# Fitting a helical binder to the sheet of a DRBM domain

The exposed face of a β-sheet poses an awkward chemical problem: it offers no deep pocket, and its oily side chains lie among polar and charged ones. A binder must cover the former without stranding the latter away from water. Our target is a DRBM domain-containing protein from Tulasnella sp. JGI-2019a, and our binder is an 83-residue miniprotein. None of these binders has been made or assayed, so every structure and outcome is a prediction.

Target: MSQDLIKRYAVTLNNHKQKGRVDFTTVQVPDGLRHKESWTVTIKFTYARNADNEEVAPFFEVGHGATKGKALTAASFLALRTLGYIPPNTHEPESEGEIS

Starting binder: MSEDVRDLLRFLVEIAMKSVSSNEDKRRVKRLLEKVIEGEDEEAIEKFYNILSRLKDEAEREGRPEQIIKAYRLLLIMVRSMM

A model of the two together, with the target as the first chain:
Amino acid sequence: MSQDLIKRYAVTLNNHKQKGRVDFTTVQVPDGLRHKESWTVTIKFTYARNADNEEVAPFFEVGHGATKGKALTAASFLALRTLGYIPPNTHEPESEGEIS
Amino acid sequence: MSEDVRDLLRFLVEIAMKSVSSNEDKRRVKRLLEKVIEGEDEEAIEKFYNILSRLKDEAEREGRPEQIIKAYRLLLIMVRSMM
Repeated sequence: MSQDLIKRYAVTLNNHKQKGRVDFTTVQVPDGLRHKESWTVTIKFTYARNADNEEVAPFFEVGHGATKGKALTAASFLALRTLGYIPPNTHEPESEGEIS
Repeated sequence: MSEDVRDLLRFLVEIAMKSVSSNEDKRRVKRLLEKVIEGEDEEAIEKFYNILSRLKDEAEREGRPEQIIKAYRLLLIMVRSMM
């Protein structure tokens, strides 16, 4: 059940793609740092409309996580917040807090 | 290297080059990018990393937009993973 909440941002972003509001590809990039295995997912937007229905310049978001799914969810969250589809003060999912 | 990774590298370099005023640096970066994408030359990968690192430092010093700085950071992560 709680895993469904984690996947919500990626599903939401795909829904916007299906509706023609965004166009993107995802790229899984291994973390090249020598500290720990982790996943980096980059979402590249070649077309996007923000929540005000304004076209924005091409951009990308990067999500990190211990799994590909968490990294994708983190990147999707950042994209939705940047485009204004979720409130600007919404905190990132779990992976954001590596240091408190 | 997958075609999606090649496309991402090209996309990020286009963003990064917005901070570069030197046509010589732009040409050098684009030439090195082609070699890195082809996977032919580990020396090219190292040179690509080094020039991107210098250009990132310059962009940061000049206070360039965060999207440009973020593009350099991701480029360096990706290139380091190839070394």

Binder helices 1 and 4 face the target's strands. All swaps are in the binder, and each design is built on and compared with the running best, initially the starting binder.

## Helices 1 and 4 across the sheet

We begin with D to I at position 4 and I to D at 77. D4 grazes target T26 and V27, while I77 has no stable partner. Predicted binding is essentially unchanged, and we keep the starting binder. I4 rests on target V27 and D77 finds no partner, so the extra nonpolar contact brings no evident net gain.

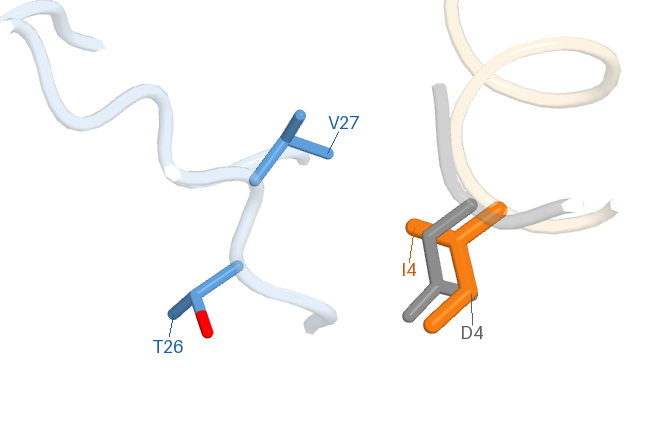
D to I at binder position 4 near target T26 and V27, with the old side chain gray, the new one orange and target residues blue. Here and below, any dashes link polar atoms that lie close in one sampled model; the discussion ignores those that don't recur across predictions.

Next come F to R at position 11 and K to E at 70. F11 lies against target K44, P58, F59 and F60; K70 touches target F60 and forms a salt bridge with target E61. The design scores far below the running best. No reliable bound arrangement emerges, plausibly because each swap puts like charges together: R11 by target K44, E70 by target E61.

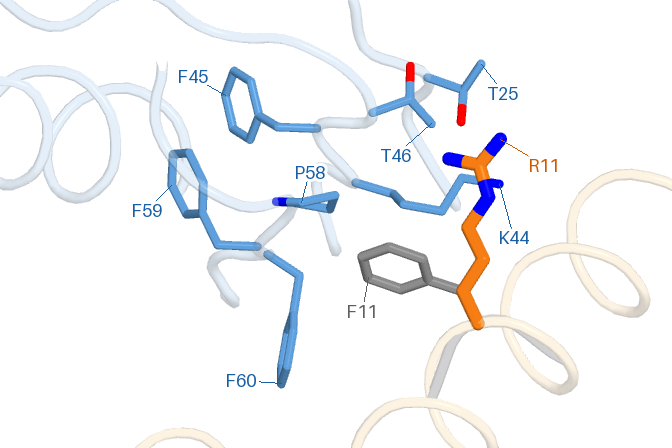
F to R at position 11, overlaid on the earlier pose, with target K44, P58, F59 and F60.

Now take L to A at position 33, Q to K at 67 and M to L at 82. Only Q67 has a steady partner, target F60. Predicted binding is greatly improved, and all three swaps enter the running best. A33 and L82 stay off the target, while K67 and A71 only skim its F60. Binder D4 and V5 now meet target T25 and V27, respectively. The binder may sit slightly differently, but the contacts single out no swap as the cause.

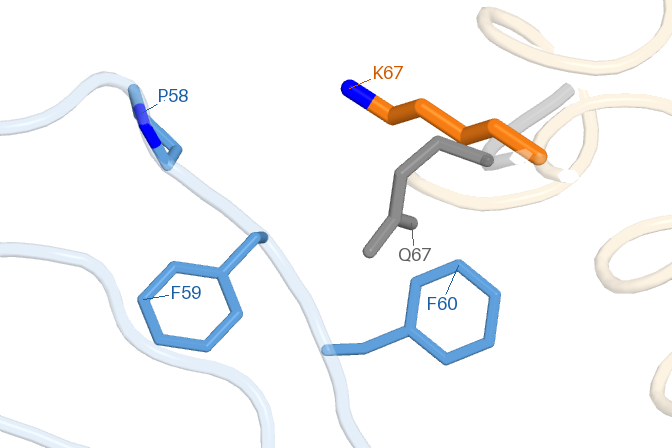
Q to K at position 67, with target P58, F59 and F60.

## The surface around target T42 and F60

Within helix 4, we swap K to F at position 70, L to M at 74 and I to M at 77. K70 pairs with target E61, L74 covers target T42 and F60, and I77 brushes target V29, D31 and T40. The design underperforms badly in silico. Its placement is uncertain; phenylalanine cannot supply the salt bridge, which may be part of the cost.

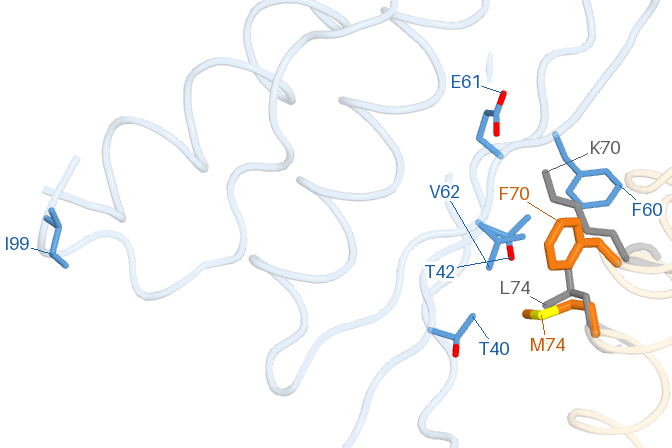
L to M at 74 and K to F at 70, with target T42, F60, E61 and V62.

Consider L to V at position 8, K to A at 70 and R to M at 73. L8 spans target V27, T42 and K44, K70 bridges to target E61, and R73 has no lasting contact. This combination is predicted to diminish binding sharply. V8 no longer reaches target T42, and A70 keeps target F60 but loses the bridge. Those losses probably outweigh K67's new packing and backbone hydrogen bond with target F60.

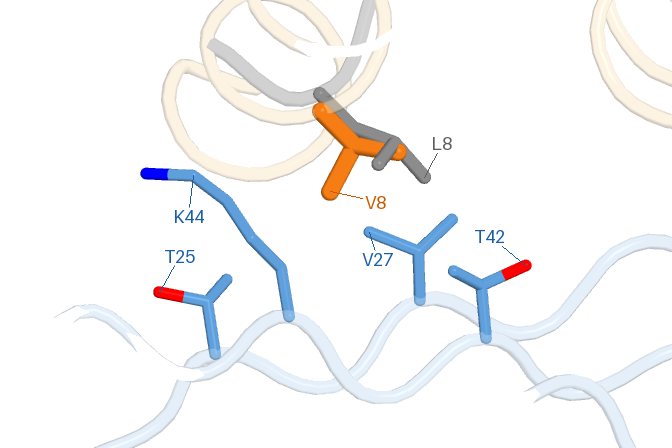
L to V at position 8, with target V27, T42 and K44.

Another design has L to E at position 8, F to M at 11 and A to S at 71. L8 and F11 flank target K44, and A71 lightly touches target F60. Predicted binding falls steeply. The model cannot place the binder with confidence. Although glutamate might pair with target K44, burying its charge against target V27 is likely expensive.

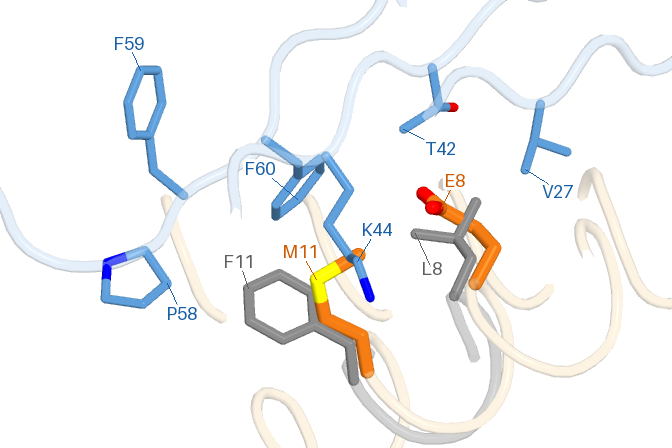
F to M at 11 and L to E at 8, overlaid on the earlier pose, with target V27, K44 and F60.

We turn to F to Y at position 11, L to D at 74 and M to Q at 78. F11 and L74 both contact target F60, while M78 grazes target V27 and V29. The result scores well below the running best, without a dependable pose. Every swap adds polarity against nonpolar surface, and the aspartate is probably hardest to strip of water.

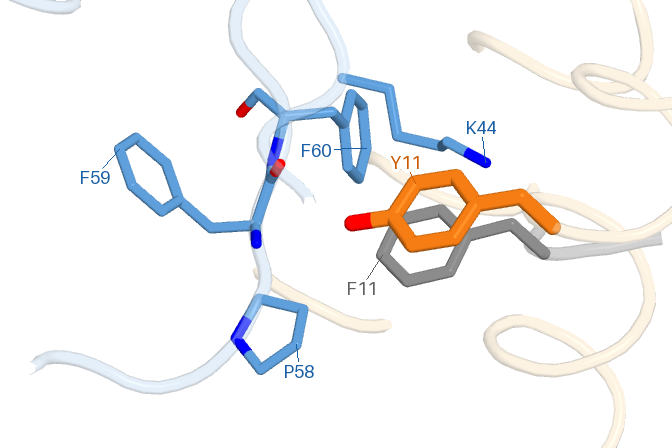
F to Y at position 11, overlaid on the earlier pose, with target K44, P58, F59 and F60.

## The rim and the middle of the interface

At the rim, we try D to Y at position 4 and R to L at 73. D4 rests on target T25; R73 has no regular partner. Predicted binding is much reduced. Yet Y4 still meets target T25 and L73 remains unengaged, so the contacts leave this loss unexplained.

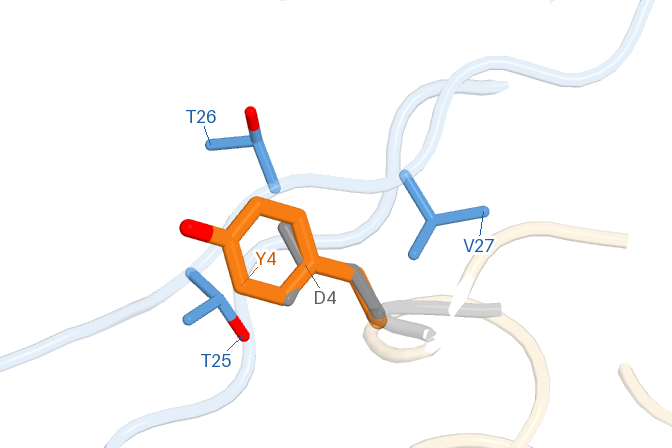
D to Y at position 4, with target T25, T26 and V27.

Further along helix 1 come F to M at position 11 and L to I at 12. F11 covers target K44 and P58 through F60, and L12 touches target F60. This pair underperforms in silico. I12 keeps its contact, but M11 retains only target K44 and F59. A flexible chain seems a poor substitute for a broad ring, though I12 may contribute.

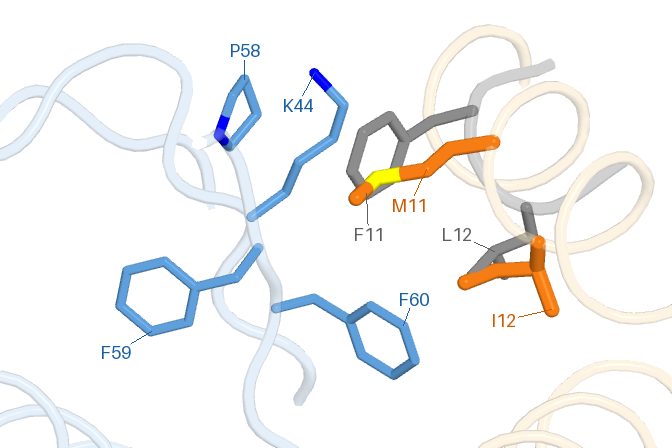
F to M at 11 and L to I at 12, with target K44, P58, F59 and F60.

Now we combine D to E at position 4, L to R at 8 and I to Y at 77. D4 meets target T25, L8 lies over target V27, T42 and K44, and I77 skims target V29. The swaps are predicted to diminish binding severely. No convincing complex forms, perhaps because R8 brings positive charge into a largely nonpolar spot beside target K44.

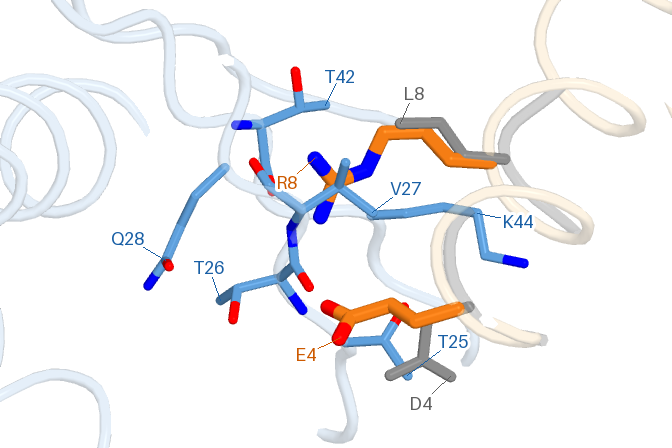
L to R at 8 and D to E at 4, overlaid on the earlier pose, with target T25, V27, T42 and K44.

The next design carries V to M at position 5, K to V at 70 and I to F at 77. V5 touches target V27, K70 pairs with target E61, and I77 barely reaches the strand bearing target V29. It scores far below the running best. M5 keeps target V27, F77 gains target V29, D31 and G32, and K67 engages target F60 and takes over the bridge to E61. However, D4 leaves target T25 and L74 leaves target T42. Apparently the new contacts cannot replace the original fit.

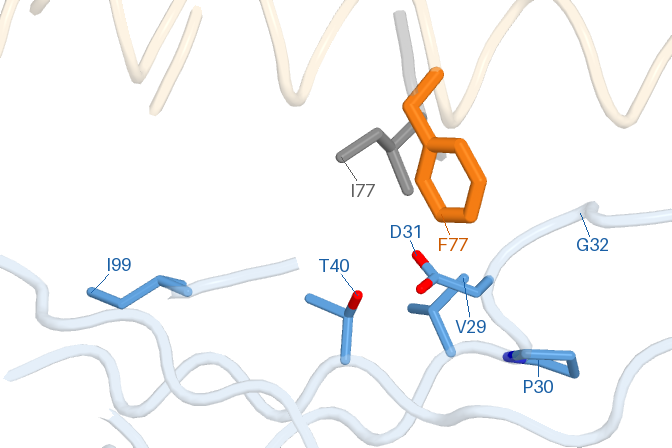
I to F at position 77, with target V29, P30, D31 and G32.

## Around target V27 and F60

Two swaps neighbor target F60: I to K at position 15 and K to M at 67. I15 presses on that ring, whereas K67 only grazes it. Predicted binding is reduced. M67 settles on the ring and M78 on target V29, but K15 merely brushes target P58, and D4 and V5 lose their contacts. The lost nonpolar cover from position 15 may be partly responsible.

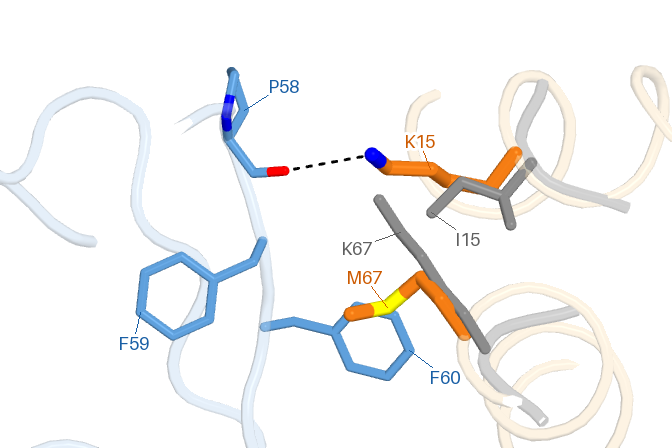
K to M at 67 and I to K at 15, with target P58, F59 and F60.

Take L to A at position 8 with L to I at 12. L8 contacts target V27, T42 and K44, and L12 contacts target F60. The design underperforms by a wide margin in silico. A8 hardly reaches the sheet, while I12 holds its contact. Target F60 gains binder A71 but loses K70, and D4 leaves target T25. Alanine probably leaves a gap that unsettles the packing.

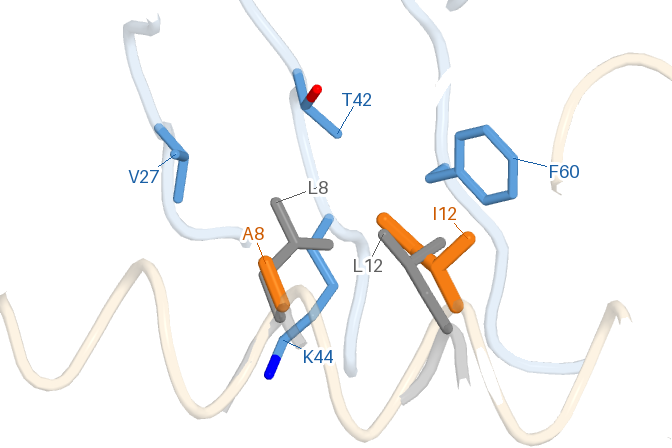
L to A at 8 and L to I at 12, with target V27, T42, K44 and F60.

We next swap L to W at position 8, K to M at 67 and S to Y at 81. L8 sits between target V27 and K44; K67 skims target F60, and S81 skims target V29 and P30. Predicted binding drops heavily, and the pose is unresolved. The larger rings may hold the helices off the sheet.

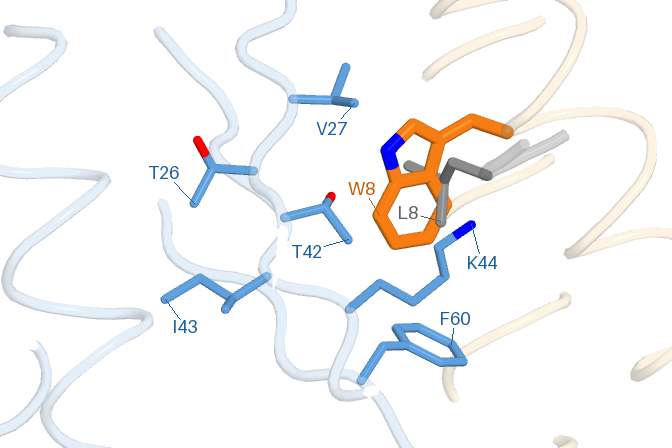
L to W at position 8, with target V27, T42 and K44.

## Helix 4 along the strands

Here the swaps are A to W at position 71, R to L at 73 and M to W at 78. A71 grazes target F60, M78 grazes target V27 and V29, and R73 has no fixed partner. This design scores far below the running best. With no trustworthy pose, we can only suspect crowding: a light contact need not mean room for tryptophan.

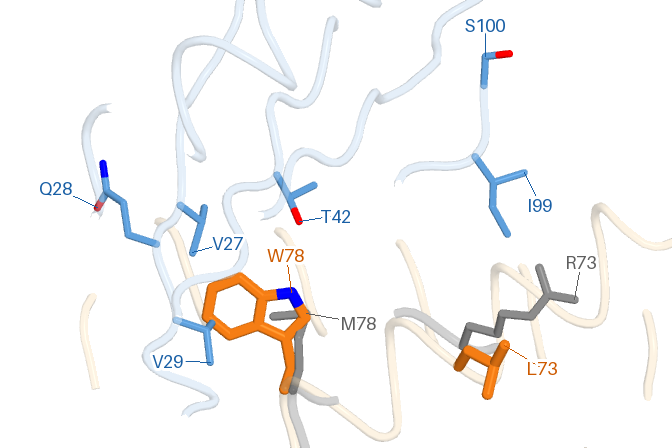
M to W at 78 and R to L at 73, with target V27, Q28 and V29.

Consider D to E at position 4, R to M at 73 and L to D at 74. D4 touches target T25, R73 is unengaged, and L74 covers target T42 and F60. Predicted binding is greatly reduced. As in the earlier design with D74, the binder finds no clear placement, consistent with a penalty for burying a carboxylate there.

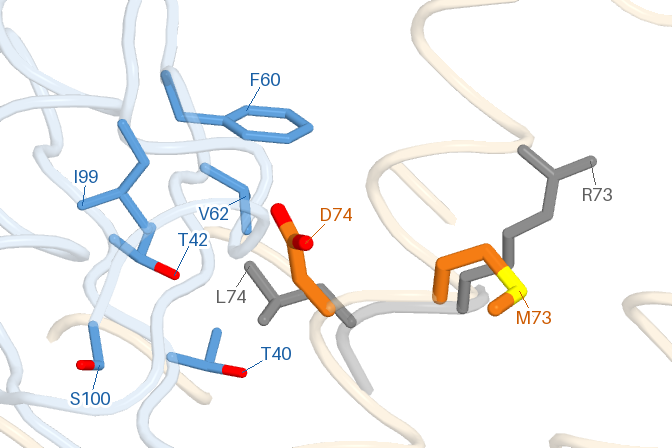
L to D at 74 and R to M at 73, with target T42, F60 and V62.

Now take V to E at position 5 and L to V at 74. V5 rests on target V27, and L74 on target T42 and F60. The pair is predicted to boost binding, and both swaps join the running best. E5 keeps target V27, presumably through its methylene groups. V74 shifts to target V62, while A71 closes on target F60 and I77 on target V29. The shorter side chain may let helix 4 settle closer, although neither swap is tested alone.

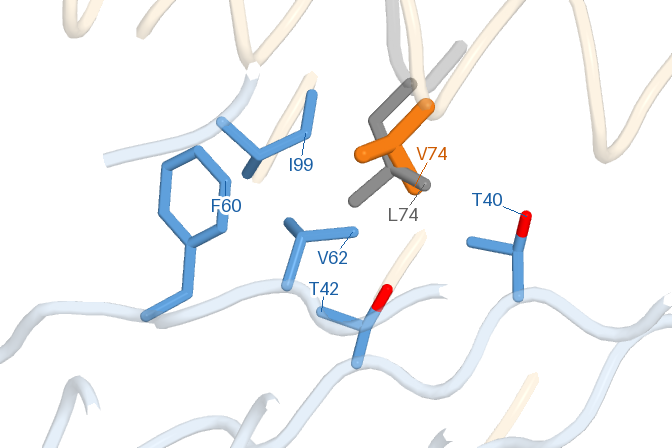
L to V at position 74, with target T42, F60 and V62.

## What this target wants

This last design is the overall best. It carries E5, A33, K67, V74 and L82, has a confidently modelled interface, and scores far above the start.

Final binder: MSEDERDLLRFLVEIAMKSVSSNEDKRRVKRLAEKVIEGEDEEAIEKFYNILSRLKDEAEREGRPEKIIKAYRVLLIMVRSLM

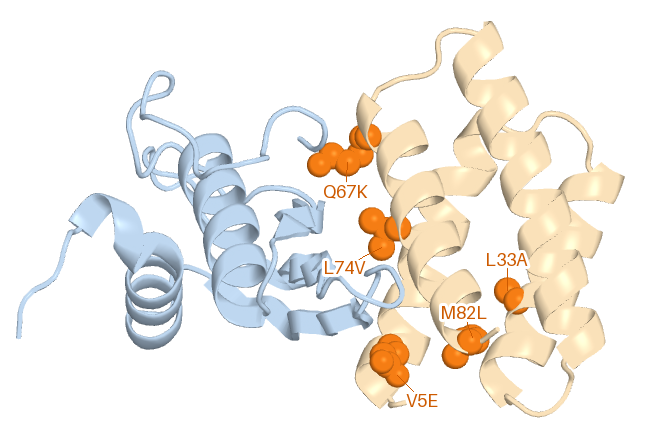
The final complex, with the target pale blue, the binder pale orange and side chains that differ from the start as orange spheres.

The predictions favor a closely fitted nonpolar center, though combined swaps leave individual contributions uncertain. On binder helix 1, they favor leucine at 8 over target V27, T42 and K44, phenylalanine at 11 over target K44 and P58 through F60, and aliphatic L12 and I15 against target F60. On helix 4, they favor small A71 beside target F60, compact V74 on target V62, and I77 on target V29 and T40.

Charges fit around this center: binder K70 pairs with target E61, D7 pairs with target K44, and D4 and E5 lie at the rim. The predictions disfavor designs that replace K70, put charge at binder positions 8, 11, 15 or 74, shrink L8, or add bulky rings against the sheet.